The target is spermine/spermidine acetyltransferase from Bacillota.

Target sequence: MNLHLEEVTIKNWRSIAALKANENQQNFIESNAYSLAEWKFVPDFHPKAIYDNNKLIGFAMYGYFKKETRLWLDRFMIDYKYQNKGYGKSSLELLISVMINEYKCNKIYLSTFKDNIGAIKLYEKFGFEFNGEFDENGELIMVLKV

Starting minibinder sequence: DKLEEMKALLEILGIAFNEEMDKLEKGEMKTKKGKNSFIRLLDWMEPFNPEVTKEVKKEIKKQ

Folding the sequences together gives this model.
């Protein structure tokens, strides 16, 4: 396993857009095509492709939203074919490391639905905790202090 | 290349719109997040056809 992030380019965007979460997860996150379209209209968050060597396995978006001072992991998904193989844990570890180094931040925020149990368990293993807030969609806001 | 970027954006928008329309037509637009996200996509696409985006927004709110 050799995980790394790559930029979205003209050469890989179709492959990124074709990634799909498990069917039972698709209501928890926007599709990758939606996220790529959003990036062009709201460029605050930066899309990244997640690779294991030359194999595209997932997608993430992160950054500061507009004038907010909070650093968000806004999108994070692993393609259904690569789930339950340790890619979720290893990719989140990579993302946290990259975000800390890139932004020199001391907190990372994310949101998730309360019934997205698998994601919550993963986030808690990394030290994310519910901060008492909900976003406009009713999602729990969780914070990692770094 | 700006032309290739424009072509990619148009294709991405089409993919995103068709995926959201498919969910809406199947009655599968179940979450507030999903509805809000599609409404935002329609706002970005409004210049293409304001009448269609208005009608699709009405349908989203019925579900």

All structures and outcomes described here were computed, and none has been tested experimentally.

Design 1 changed the starting binder from G to S at position 34 and R to K at position 40, leaving predicted affinity about level. In helix 2, K40 kept arginine's salt bridge to target E136 but lost its hydrogen bond to target Y34. Neither residue at position 34 made steady contact. The start remained the reference.

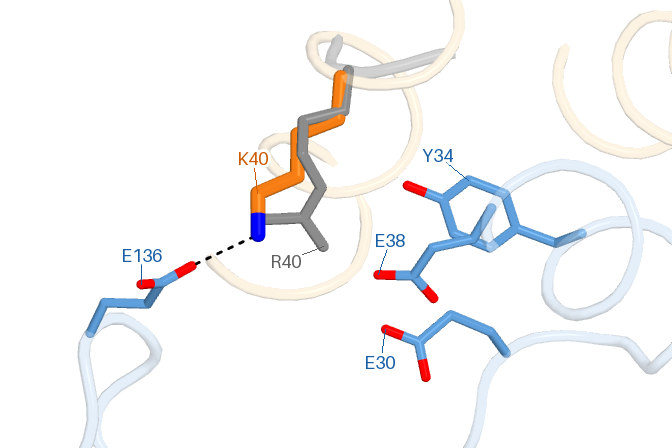
R to K at position 40 beside target E30, Y34, E38 and E136, with the old side chain gray, the new one orange and target residues blue. Throughout, dashed lines are the polar contacts of just the one model drawn; some don't hold up in repeat predictions, and the text doesn't count them.

Design 2 combined E to H at position 11, T to F at position 31 and W to K at position 44, for a large predicted loss. No reliable binding arrangement emerged. E11 had touched target W13 and paired with R14, while W44 had covered target Y34, E38 and F41. Losing that charge pair and broad aromatic surface probably mattered.

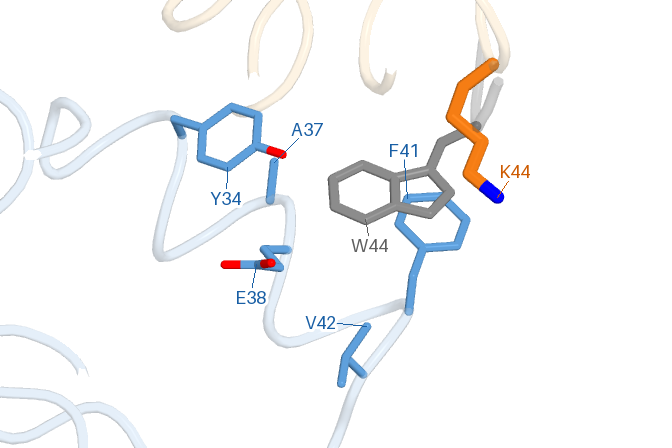
W to K at position 44, with target Y34, A37, E38, F41 and V42.

Design 3, with K to I at position 7 and N to L at position 49, was predicted to bind much like the reference. Neither position engaged the target before or after, and the substitutions were not kept.

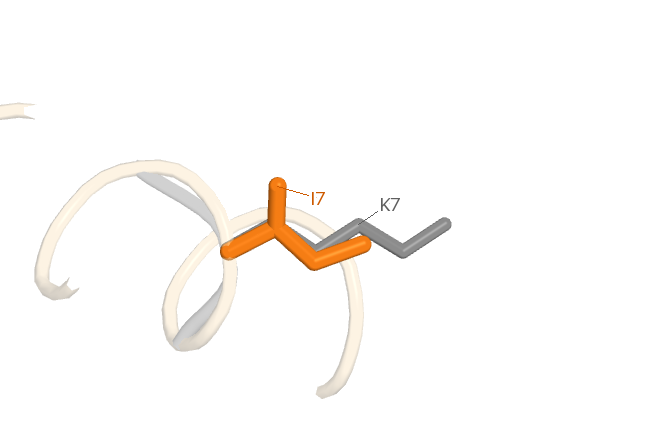
K to I at position 7, with no target residue near enough to draw.

Design 4 made L to T at position 9 and E to F at position 20, and came out ahead in the prediction. In helix 1, T9 touched target K40 as leucine had. F20 lay against target Y34, where glutamate had made no steady contact. This aromatic pairing may explain the gain, though it was not isolated. Binder R40 also gained a salt bridge to target E38, while S37 lost its hydrogen bonds. This became the reference.

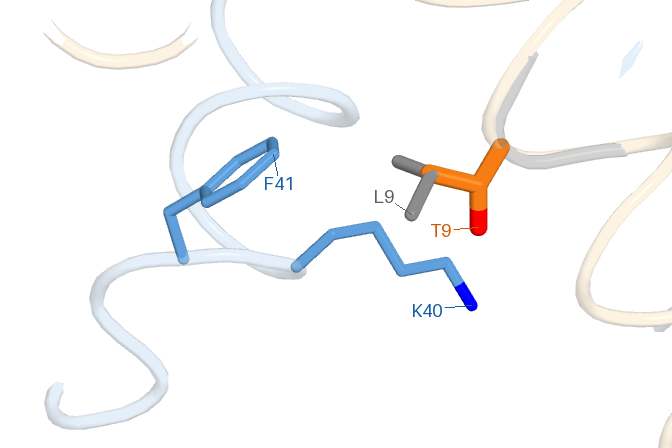
L to T at position 9, with target K40 and F41.

Design 5 introduced E to S at position 11 and L to Y at position 13. Predicted affinity was far lower. S11 still touched target W13 but could not form a salt bridge with R14. Binder L13 had rested against target F41; tyrosine also reached K40 and hydrogen-bonded to the A37 backbone. These additions apparently did not offset the lost charge pair or possible crowding.

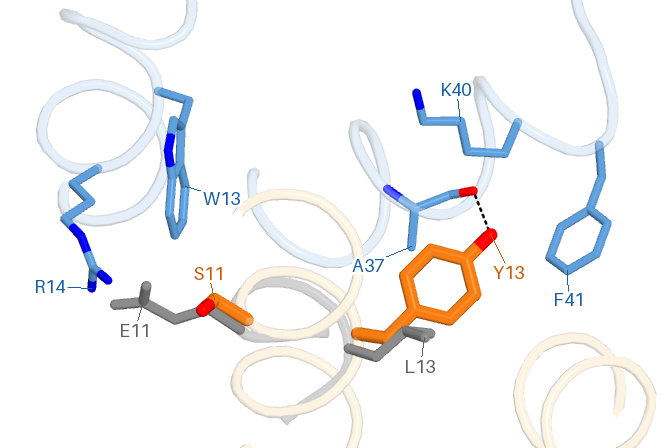
L to Y at position 13 and E to S at position 11, with target W13, R14, A37, K40 and F41.

Design 6 carried E to T at position 19, K to M at position 32 and R to N at position 40, and fell far behind in the prediction. T19 lost the hydrogen bond to target S31, and M32 lost the one to the target's E136 backbone. Neutral N40 bonded to target Y34 but gave up the E38 salt bridge. Each loss could have contributed.

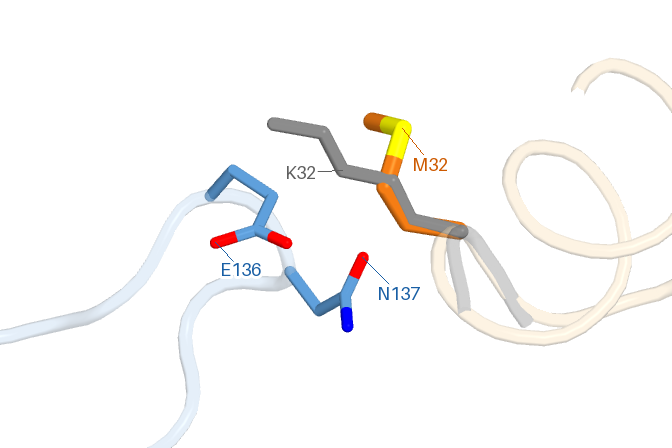
K to M at position 32, with target E136 and N137.

Design 7 changed only G to Q at position 34, which was predicted to stabilize the complex. Glutamine hydrogen-bonded to target N27, whereas glycine, like serine earlier, had made no steady contact. Its longer polar side chain probably supplied the reach, and may also have supported helix 2. Binder S37 regained its hydrogen bond to target E30. This became the reference.

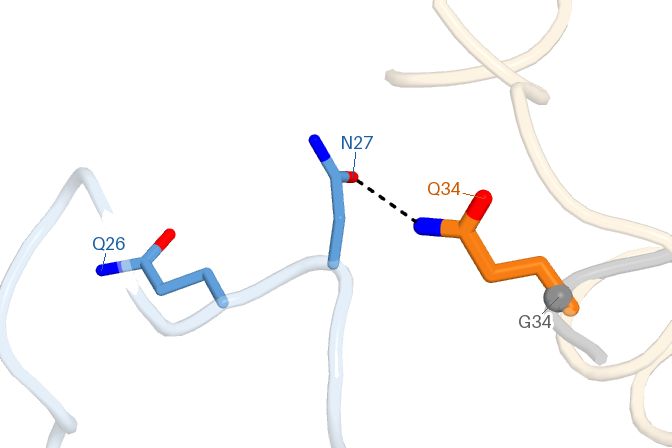
G to Q at position 34, with target Q26 and N27.

In design 8, L to F at position 13, K to P at position 30 and K to H at position 32 were predicted to destabilize the complex greatly. F13 reached target A37 and K40 as well as F41, but binder F20 and L41 lost contact with target Y34. H32 kept the bond to the target's E136 backbone. The larger ring may have shifted the helices, or proline may have distorted the binder's loop.

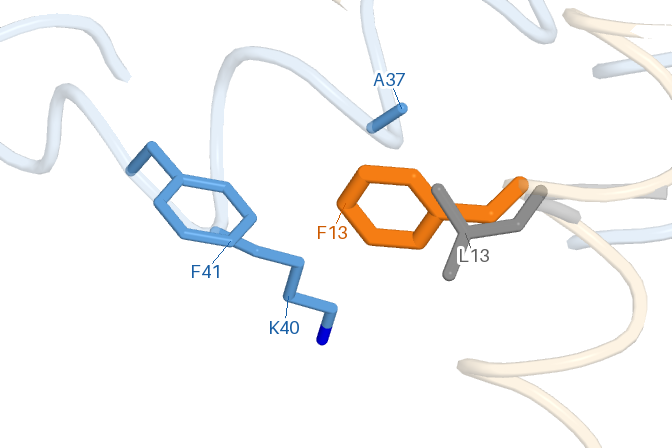
L to F at position 13, with target A37, K40 and F41.

Design 9 paired L to E at position 13 with L to F at position 41 and was predicted to bind much worse. E13 formed a salt bridge with target K40 but abandoned target F41, perhaps a poor exchange for nonpolar packing. At binder position 41, phenylalanine touched target Y34 as leucine had, though its bulk could also have contributed.

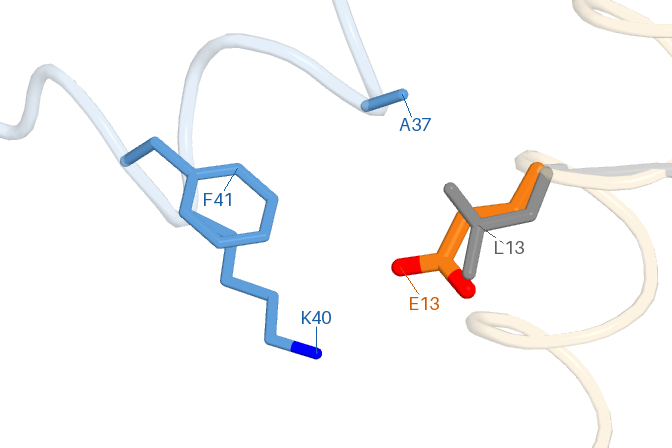
L to E at position 13, with target A37, K40 and F41.

Design 10 brought A to E at position 8, M to L at position 29 and V to L at position 52, for a predicted gain. E8 kept alanine's contact with target W13 and added a salt bridge to K40, while binder L13 stayed against target F41. That charge pair was the likeliest cause, although the leucines, neither in steady target contact, may have helped the fold. All three entered the new reference.

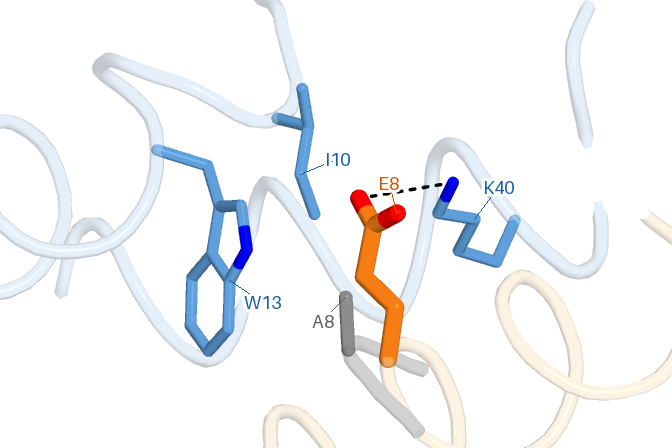
A to E at position 8, with target I10, W13 and K40.

With E to A at position 8, T to W at position 9 and E to A at position 25, design 11 came out far behind in the prediction. A8 lost the salt bridge to target K40. W9 touched target K40 and F41, while binder L13 lost F41, suggesting that tryptophan displaced it. Position 25 stayed out of contact.

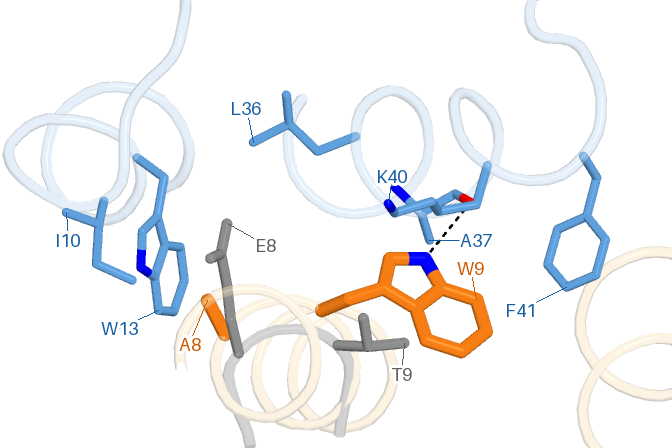
T to W at position 9 and E to A at position 8, with target I10, W13, L36, A37, K40 and F41.

Design 12 used E to Y at position 19 and K to Q at position 30, and its predicted affinity was much lower. Y19 leaned against target S31 without glutamate's hydrogen bond, and binder K33 lost its salt bridge to target E30. Position 30 of the binder made no steady contact either way, so position 19 seemed the likelier cause.

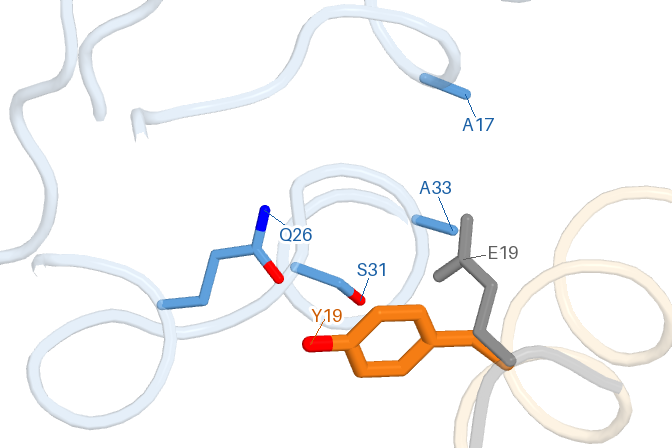
E to Y at position 19, with target A17, Q26, S31 and A33.

Design 13 combined E to K at position 11, L to V at position 13 and S to A at position 37. The predicted loss was large. K11 put a positive charge beside target R14, probably turning attraction into repulsion. V13 still touched target F41, but A37 lacked the hydroxyl that had bonded to target E30. Binder E8 and R40 also lost their salt bridges.

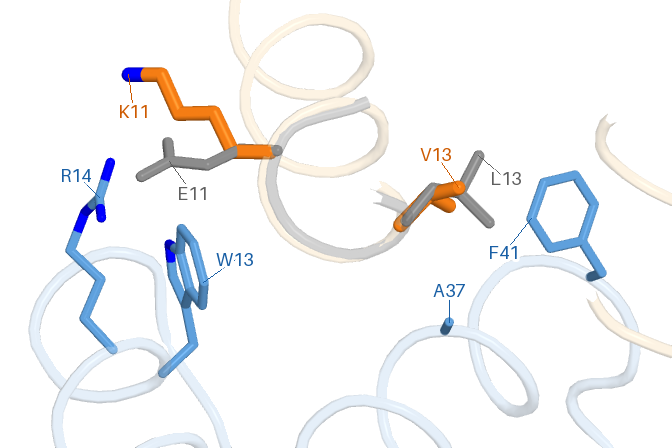
E to K at position 11 and L to V at position 13, with target W13, R14, A37 and F41.

Design 14, with T to L at position 31 and R to Y at position 40, was predicted to bind far worse. L31 gained contact with target N27 from the loop. Y40 hydrogen-bonded to target E136 but lost arginine's links to Y34 and E38. Since lysine had been tolerated, positive charge probably suited this acidic patch.

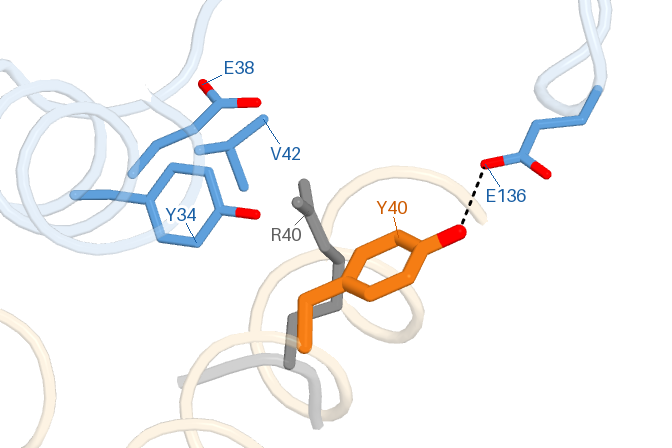
R to Y at position 40, with target Y34, E38, V42 and E136.

Design 15 made just E to D at position 11, with essentially no predicted change. Aspartate preserved both the contact with target W13 and the R14 salt bridge, suggesting that charge mattered more than length. The reference kept E11.

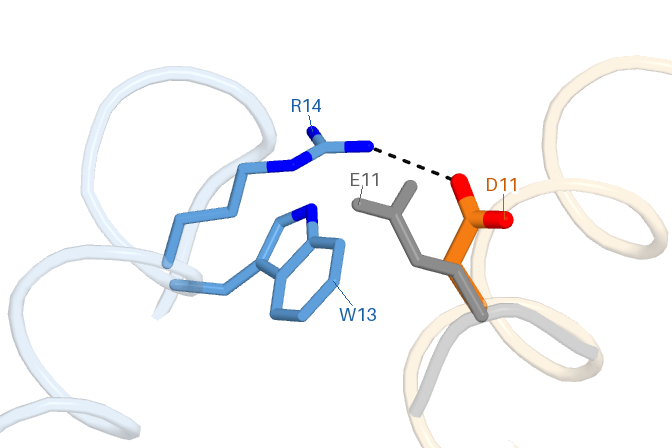
E to D at position 11, with target W13 and R14.

Design 16 introduced E to V at position 8, L to M at position 13 and W to F at position 44, and came out behind in the prediction. V8 gained contact with target I10 but lost the K40 salt bridge, while M13 stayed against target F41. The smaller F44 no longer reached target Y34 or A37. Either loss could explain the decline.

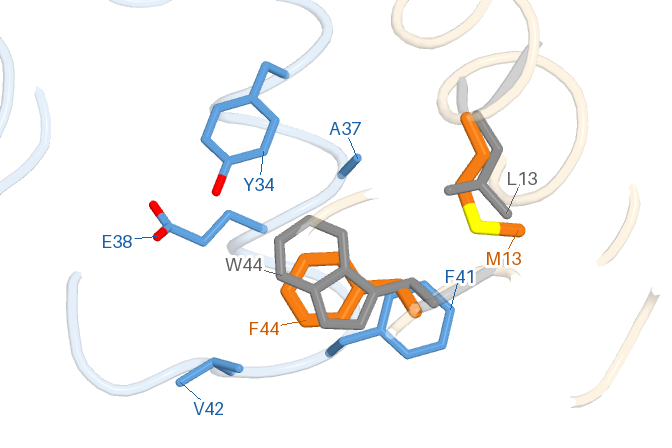
W to F at position 44 and L to M at position 13, with target Y34, A37, E38, F41 and V42.

Design 10 was the best overall, predicted to bind far better than the start, with a confidently modelled interface. It carried the new residues E8, T9, F20, L29, Q34 and L52.

Final sequence: DKLEEMKETLEILGIAFNEFMDKLEKGELKTKKQKNSFIRLLDWMEPFNPELTKEVKKEIKKQ

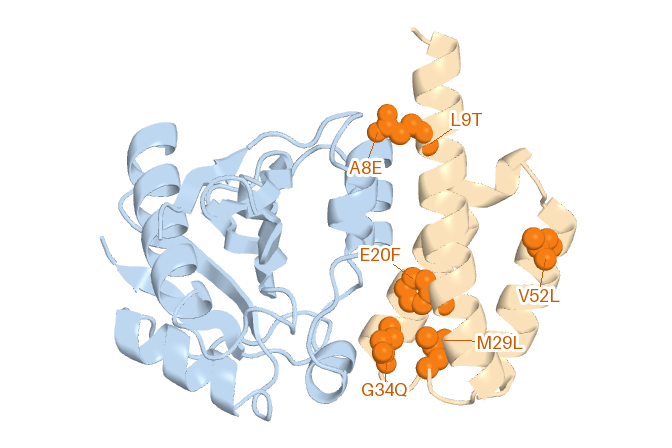
The final complex, with the target pale blue, the binder pale orange and side chains differing from the start as orange spheres.

The predictions favored a nonpolar center bordered by matched charges and hydrogen bonds. In the center, binder I12 and I15 met target W13, L13 met target F41, F20 and L41 met target Y34, and W44 spanned the target from Y34 to V42. Around it, they favored acidic residues at binder positions 8 and 11, facing target K40 and R14, and a basic residue at position 40, near target E38 and E136. Binder K33, never varied, paired with target E30 and E139. Binder E19, Q34 and S37 supplied hydrogen bonds to target S31, N27 and E30, respectively.

The predictions argued against positive charge at binder position 11, aromatic bulk at 9, 13 or 19, an acid at 13, a neutral residue at 40 and a smaller one at 44. These warnings came from combined substitutions, so each remained an inference.